User: The target is the cytotoxic translational repressor of a toxin-antitoxin stability system, from Pseudomonadota; the binder is a nanobody.

Target sequence: MTWTVILTGRAYKQLKKLPTTIQDLADAAIHDLEAAGPKPMGWDVRKTGDDEYRLRLTYRYRMRYRVVGGQLQIEVFYLGHRKDAYR
Starting binder sequence: QVKLEESGGGLVQAGGSLRLSCAASERIHRTATMAWFRQAPGAEREFVAVIRWRDSSTYYADSVKGRFTISRDNAKVTVYLQMNNLKREDTAVYFCAVAFTSSLLRGPSYYHYWGQGTQVTVSS

Modelled complex:
């Protein structure tokens, strides 16, 4: 495990409100981010800005995160429905 | 927000034991970790032990390894610190904290919510 993945308080609250199957996918994605960094194989990931990324959990649900401070740290700041992901 | 409430502190003779408890106000998701820190008067807050909620993996400060055990009860949403063979240098206010990460982090700045602390005093 080479990357530290931390959720913001908002993202943590969002995670707890997701359907259980989506929470399981988010957990799997977090594990793969920890192992491989911001572009883990097997996930649909798109760079959305300077050090910002969007990962597709399903056709409806997204995880957004950023690489923090050039260190091996990722901050997940959004977990929720795709229609609200960029607001 | 997660509220944390520590209990179980007190006065104990050197060589004795105490068990601290930290109850959380709501269910802890498996993506979180919980930790104990301590602070003696005039000192910086010092890492003691951490537990990952997902799988109960743990890590300990060298100063407490072999004497302290962190554990959890998922049903009661409670983290424990069993402290054995207590020494005078273990005297401190002990704080429970939570971070929203599966990494076993030792830095206090990673932790989002903190309890109010419980005093542990070890007499000679």

Numbers run sequentially along each chain. Structures and effects alike come from a structure prediction model, the effects from how it scores the interface, and no experiment has confirmed any of them. The first variant is S103Q, in the binder's CDR3. What does it do?

Reply: S103Q is predicted to be strongly beneficial, so it joins the working design. Ser103 has only slight contact with the target, near Trp3, Thr4, Val5 and Glu34. Gln103 hydrogen-bonds through its side chain to the backbone of Trp3 and Val5 and packs against Glu34. The binder's Tyr110 also gains contacts with the target's Thr4 and Gln73, while Arg27 loses a backbone hydrogen bond to Lys16. A likely reason is reach: the longer, polar side chain can meet backbone that serine leaves alone.

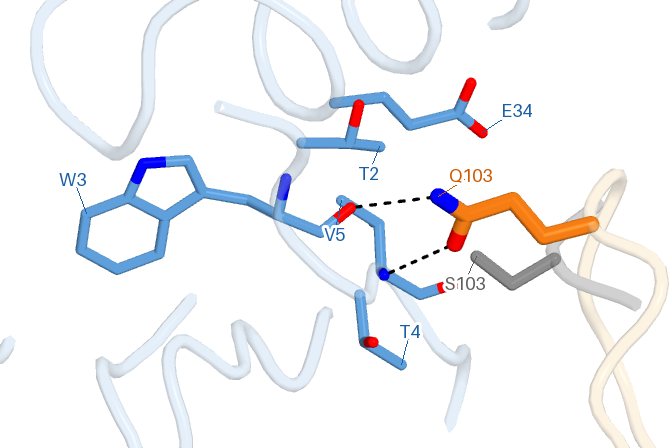
Close-up of S103Q with the target's Trp3, Val5 and Glu34; old side chain gray, new one orange, target residues blue. Only one of the repeated predictions is pictured each time, with dashes for its possible hydrogen bonds; some don't hold up in repeat predictions, and the text doesn't count them.

User: Next is H29F, in CDR1. What does His29 do, and how does phenylalanine fare?

Reply: This substitution is predicted to be strongly deleterious, and the working design stays as it was. His29 packs against the target's Tyr12, Leu15 and Lys16, hydrogen-bonds to Gln23 through its side chain, and uses its backbone to hydrogen-bond to Tyr12. With Phe29 the model finds no placement it trusts, so there are no new contacts to compare. Phenylalanine is aromatic too but cannot hydrogen-bond to Gln23, which may be part of the problem.

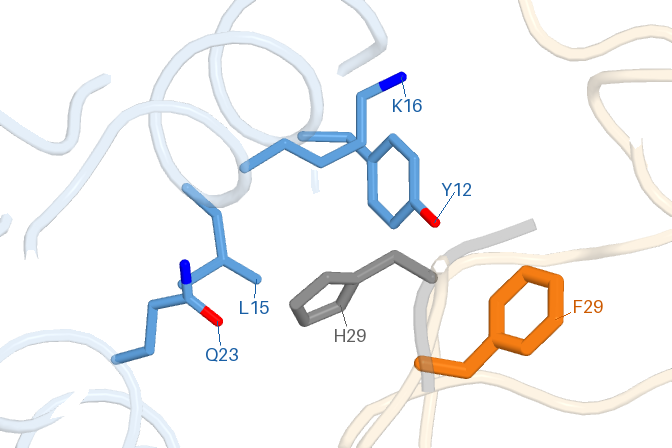
Close-up of H29F beside the target's Tyr12, Leu15, Lys16 and Gln23.

User: What about F100Q, in CDR3?

Reply: F100Q is predicted to be strongly deleterious and is not kept. Phe100 packs on the target's Leu7, Gly9 and Tyr12, and its backbone pairs with the backbone of Leu7. The variant's binding pose is no longer confidently predicted. Glutamine gives up an aromatic, nonpolar side chain for a polar one, probably a poor trade beside Leu7 and Tyr12.

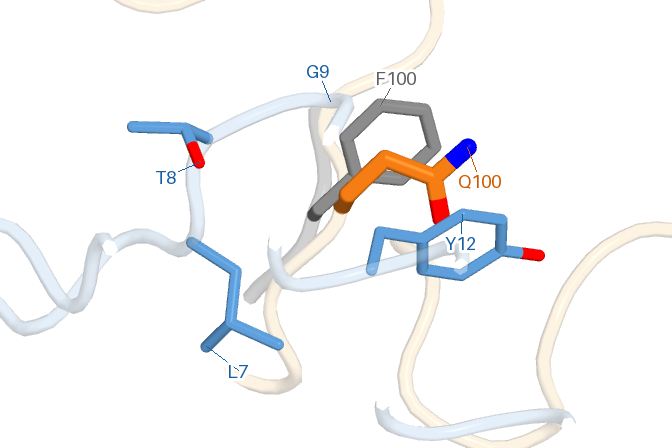
F100Q laid onto the earlier design's pose, near the target's Leu7, Gly9 and Tyr12.

User: And its neighbor, T101E?

Reply: The prediction is again strongly deleterious, so Thr101 stays. Its side chain hydrogen-bonds to the backbone of the target's Val5 and packs on Ile6. Glu101 leaves the model without a reliable pose. The new side chain is both larger and negatively charged, and either change could be unwelcome next to Ile6.

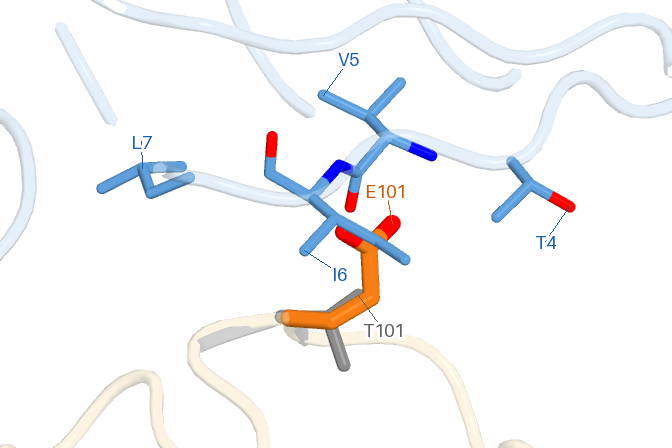
T101E laid onto the earlier design's pose, near the target's Val5 and Ile6.

User: Now a pair, R27F + T101D. Arg27 is in CDR1; what does each position contribute?

Reply: Together they are predicted to be strongly deleterious, and neither is carried forward. In the working design Arg27 only grazes the target's Tyr12 and Lys16, whereas Thr101 holds the Val5 backbone and touches Ile6. Once more no dependable pose emerges. Aspartate is close to threonine in size but charged, so charge may matter at 101, though the pair cannot show which substitution does the harm.

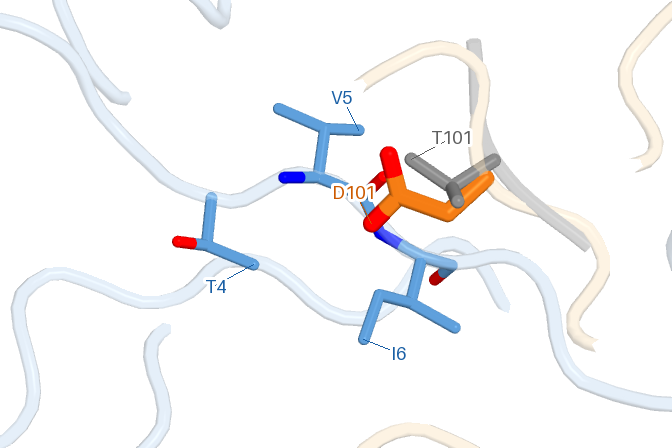
T101D, from the paired variant, laid onto the earlier design's pose near the target's Val5 and Ile6.

User: Would an uncharged residue at that position, T101Y, behave differently?

Reply: No: T101Y is also predicted to be strongly deleterious, and the working design is unchanged. Threonine's contacts with the target's Val5 backbone and Ile6 are replaced by an interface the model cannot place with confidence. Tyrosine keeps a hydroxyl and adds no charge, so its bulk is the likelier objection.

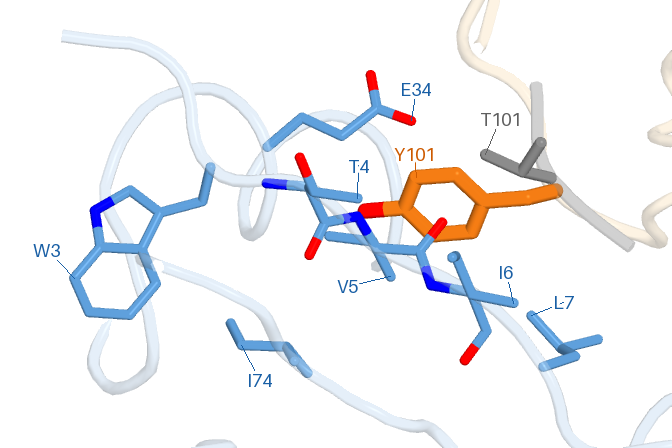
T101Y laid onto the earlier design's pose, near the target's Val5, Ile6 and Glu34.

User: Consider H112Q, near the end of CDR3.

Reply: H112Q is predicted to be beneficial and is carried forward. His112 makes only marginal contact with the target's Ile6 and Leu7; Gln112 forms a side-chain hydrogen bond to the backbone of Leu7. The flexible, polar amide probably helps by using backbone that histidine does not engage.

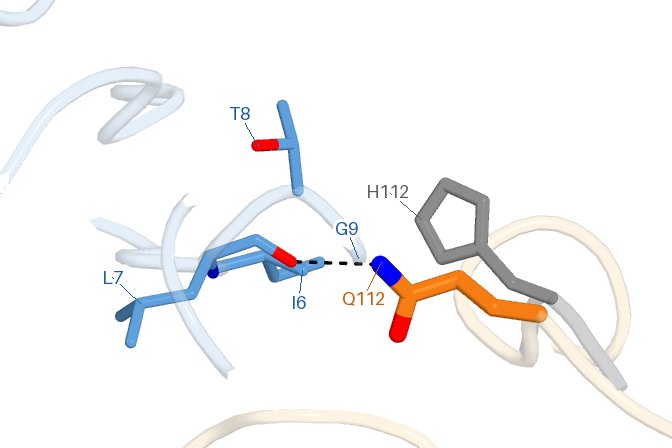
Close-up of H112Q with the target's Ile6 and Leu7.

User: Back in CDR1, what happens with R30Y?

Reply: R30Y is predicted to be deleterious, and Arg30 is retained. Arg30 forms salt bridges with the target's Asp24 and Asp27. Tyr30 has no lasting contact with the target, and the neighboring Thr31 loses its packing on Leu7. Losing a positive charge opposite two acids is the simplest explanation.

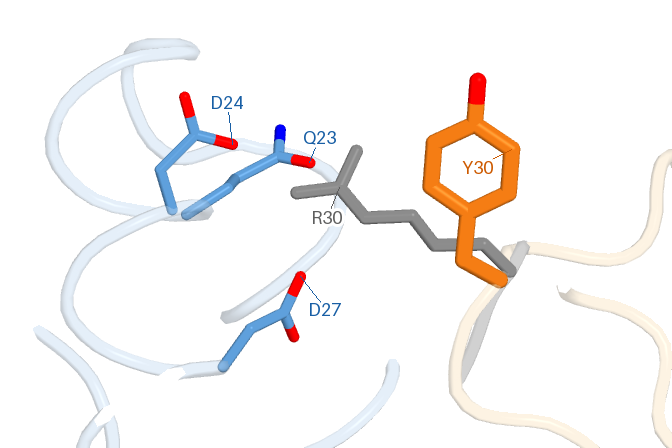
Close-up of R30Y with the target's Asp24 and Asp27.

User: And a small polar residue there, R30S?

Reply: It too is predicted to be deleterious, so the working design stands. Ser30 just brushes the target's Asp27 and has neither of arginine's salt bridges. Thr31 picks up a hydrogen bond to Asp27, but this evidently does not make up the difference. As with tyrosine, the missing positive charge is the likely cost.

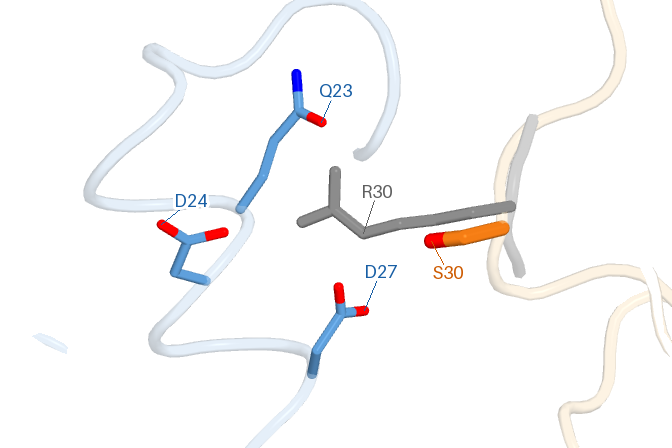
Close-up of R30S with the target's Asp24 and Asp27.

User: Another pair: R27F + L105K, joining CDR1 and CDR3.

Reply: The pair is predicted to be deleterious and is dropped. Phe27 gains a backbone hydrogen bond to the target's Lys16. Leu105 packs on Thr4 and Ile6; Lys105 keeps Thr4, adding a hydrogen bond, but loses Ile6. Thr31 also gives up Leu7. A charged side chain probably suits the ground near Ile6 less well than leucine, though the two effects are not separated.

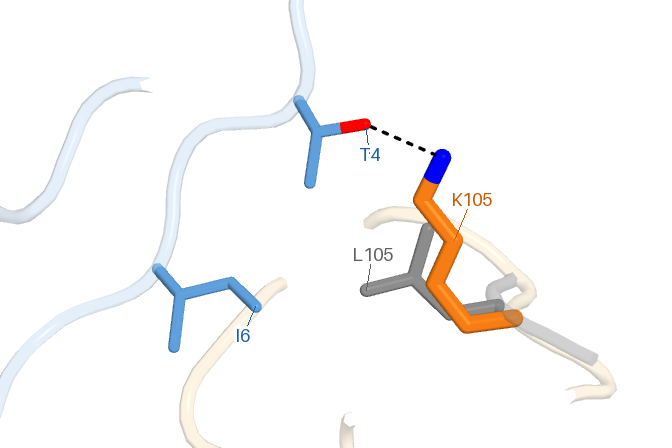
Close-up of L105K, from the paired variant, with the target's Thr4 and Ile6.

User: What does I28L + A99V do? Ile28 is in CDR1 and Ala99 in CDR3.

Reply: This pair is predicted to be beneficial, and both substitutions enter the working design. Position 28 grazes the target's Tyr12 before and after. Ala99 has no steady contact, while Val99 packs on Ile6, as Thr101 stops doing so. The extra nonpolar surface at 99 is a plausible source of the gain, but neither substitution is tested alone.

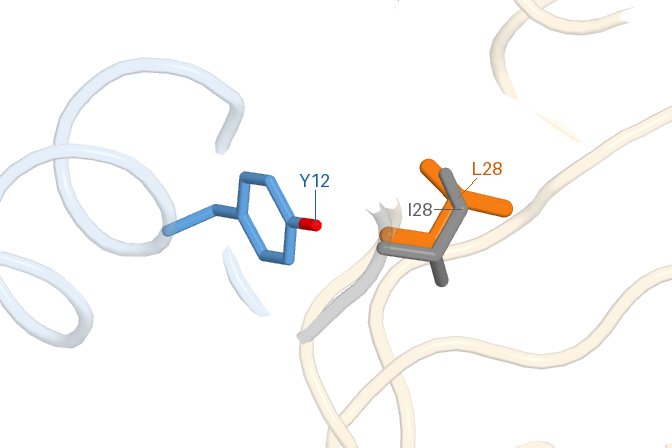
Close-up of I28L, from the paired variant, with the target's Tyr12.

User: Next comes H29D + F100V, two positions already probed with other residues.

Reply: Together they are predicted to be strongly deleterious, and both original residues remain. His29 supplies the contacts with the target's Tyr12, Leu15, Lys16 and Gln23; Phe100 covers Leu7, Gly9 and Tyr12. The model cannot settle the variant's pose. Valine is nonpolar but much smaller than phenylalanine, so lost coverage may contribute, with the share of each substitution unknown.

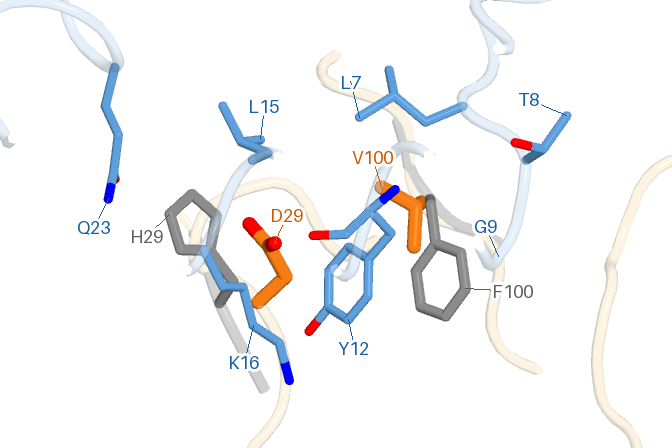
H29D + F100V laid onto the earlier design's pose, near the target's Leu7, Tyr12, Lys16 and Gln23.

User: How does H29V fare on its own?

Reply: H29V is predicted to be strongly deleterious and is not adopted. Here the pose can be compared: Val29 keeps the backbone hydrogen bond to the target's Tyr12 and packs on Tyr12 and Lys16, but loses Leu15 and the hydrogen bond to Gln23. Arg27 regains its backbone bond to Lys16, without rescuing the variant. A small, nonpolar side chain seems unable to do histidine's work.

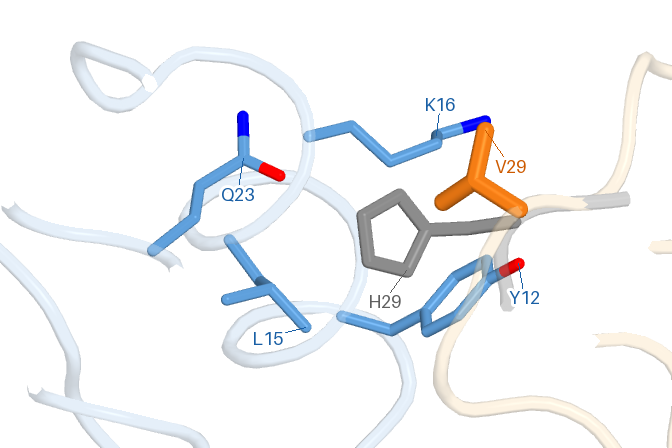
Close-up of H29V with the target's Tyr12, Leu15, Lys16 and Gln23.

User: And the larger H29L?

Reply: H29L is predicted to be deleterious, though less severely than H29V, and His29 stays. Leu29 preserves the packing on the target's Tyr12, Leu15 and Lys16 and the backbone bond to Tyr12; only the Gln23 hydrogen bond goes at this position. Elsewhere, the binder's Arg54 loses its salt bridge with Asp27. The missing polar contact with Gln23 is a reasonable part of the explanation.

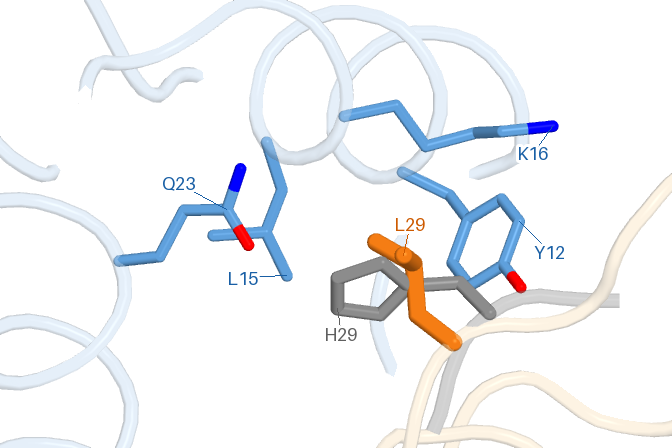
Close-up of H29L with the target's Tyr12, Leu15, Lys16 and Gln23.

User: Turning to CDR3, what does L105Y do?

Reply: L105Y is predicted to be strongly deleterious, so Leu105 is kept. Tyr105 still packs on the target's Thr4 and Ile6 and even gains a side-chain hydrogen bond to the Val5 backbone. Yet Gln103 loses its own bond to that backbone, and Tyr110 loses Gln73. The bulkier residue may disturb its neighbors, but these contacts do not fully explain so large a drop.

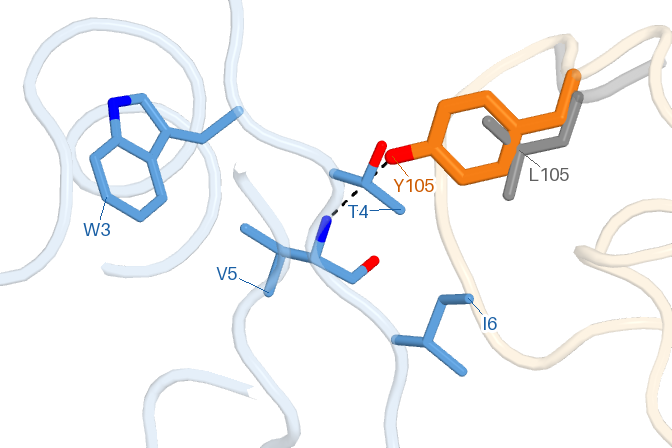
Close-up of L105Y with the target's Thr4, Val5 and Ile6.

User: What about T31G, in CDR1?

Reply: T31G is predicted to be deleterious and is not carried forward. Thr31 packs on the target's Leu7 and Leu15; Gly31 merely skims Tyr12. Glu26 also loses its salt bridge with Lys16, while Arg30 gains a hydrogen bond to Gln23. Glycine has no side chain to cover the two leucines, which probably matters.

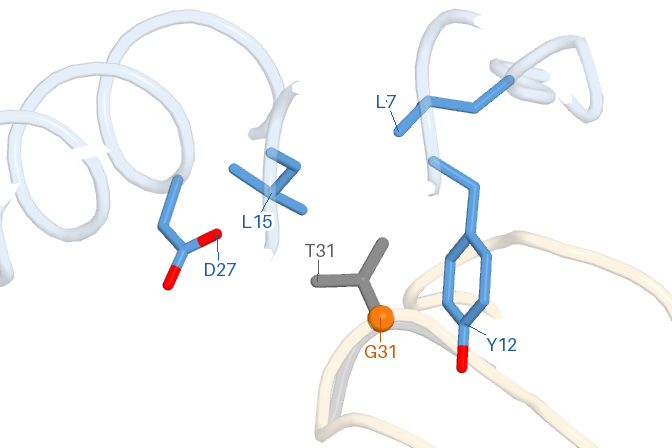
Close-up of T31G with the target's Leu7, Tyr12 and Leu15.

User: How does Q103S, which puts serine back at 103, behave in the present working design?

Reply: Q103S is predicted to be deleterious, and Gln103 remains. The side-chain bonds to the backbone of the target's Trp3 and Val5 vanish, leaving a faint touch on Glu34. Tyr110 loses Thr4 and Gln73 as well. This mirrors S103Q, and serine's short reach is again the likely reason.

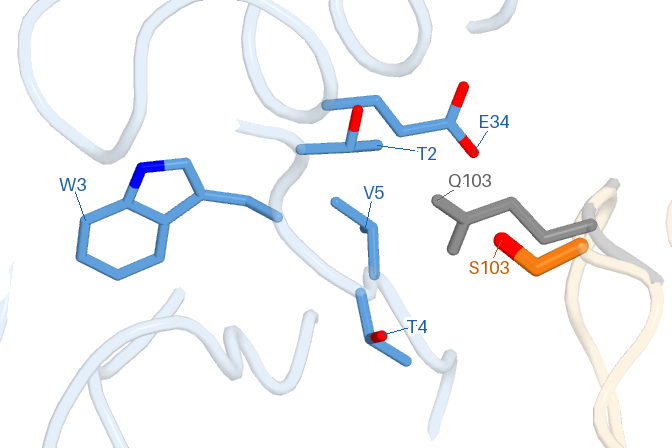
Close-up of Q103S with the target's Trp3, Val5 and Glu34.

User: And Q103T + Y110R, both in CDR3?

Reply: The pair is predicted to be strongly deleterious, so neither is adopted. Thr103 packs on the target's Thr4 but lacks glutamine's bonds to the Trp3 and Val5 backbone. Tyr110 packs on Thr4, Ile6 and Gln73, where Arg110 has only passing contact. Thr31 also loses both leucines. Swapping an aromatic for a charged residue near Ile6 may hurt, but the damage cannot be divided between the two.

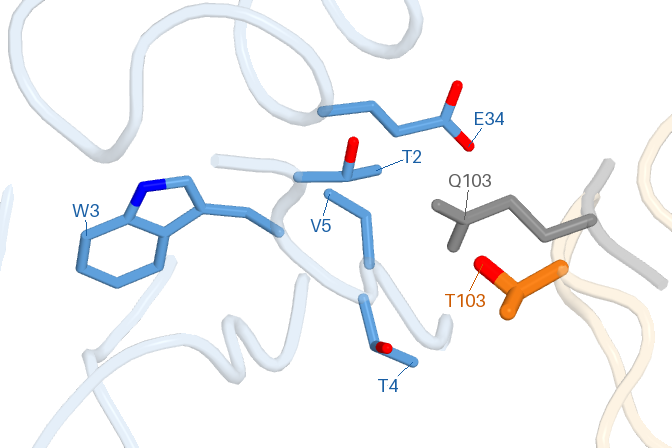
Close-up of Q103T, from the paired variant, with the target's Trp3, Thr4, Val5 and Glu34.

User: Where does that leave the working design?

Reply: The best design carries S103Q, H112Q, I28L and A99V, and is predicted to be strongly beneficial relative to the start, with a confidently modelled interface.

Final binder sequence: QVKLEESGGGLVQAGGSLRLSCAASERLHRTATMAWFRQAPGAEREFVAVIRWRDSSTYYADSVKGRFTISRDNAKVTVYLQMNNLKREDTAVYFCAVVFTSQLLRGPSYYQYWGQGTQVTVSS

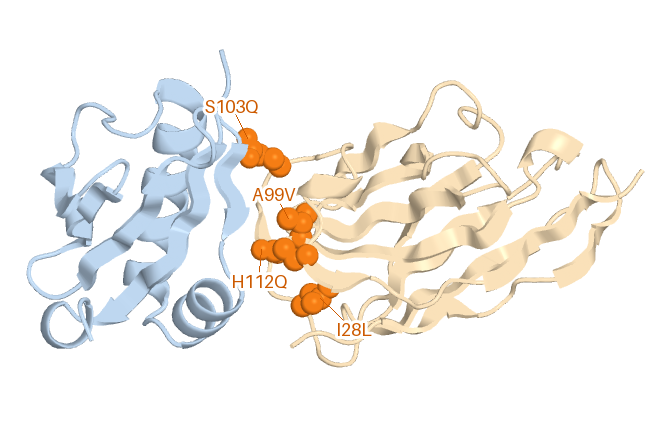
The whole final complex, target pale blue and binder pale orange, with the side chains that differ from the start as orange spheres.

User: What, then, does this target want from a binder?

Reply: The predictions favor a binder that matches two kinds of surface. Along the target's strand from Thr4 to Leu7, CDR3 does best with side chains that reach exposed backbone: glutamine at 103 and 112, and a small, uncharged hydroxyl residue at 101, where glutamate and tyrosine each fare badly. Between those anchors it wants nonpolar cover: Phe100 over Leu7, Gly9 and Tyr12, and Leu105 on Thr4 and Ile6, where tyrosine is too costly and lysine looks poor, though only in a pair. Val99 and Tyr110 probably help too, but they were varied only alongside other substitutions.

Against the helices, CDR1 needs histidine at 29, which combines packing with a hydrogen bond to Gln23; phenylalanine, valine and leucine all fall short. Position 30 calls for a positive charge facing Asp24 and Asp27, and 31 for a side chain that covers Leu7 and Leu15. Glu26 and Arg54 form salt bridges with Lys16 and Asp27, though neither was itself varied.

What to avoid is losing arginine's charge at 30, adding bulk at 101 or 105, or shortening the side chain at 103. A new contact is no guarantee either: L105Y gains a hydrogen bond and is still predicted to be much worse.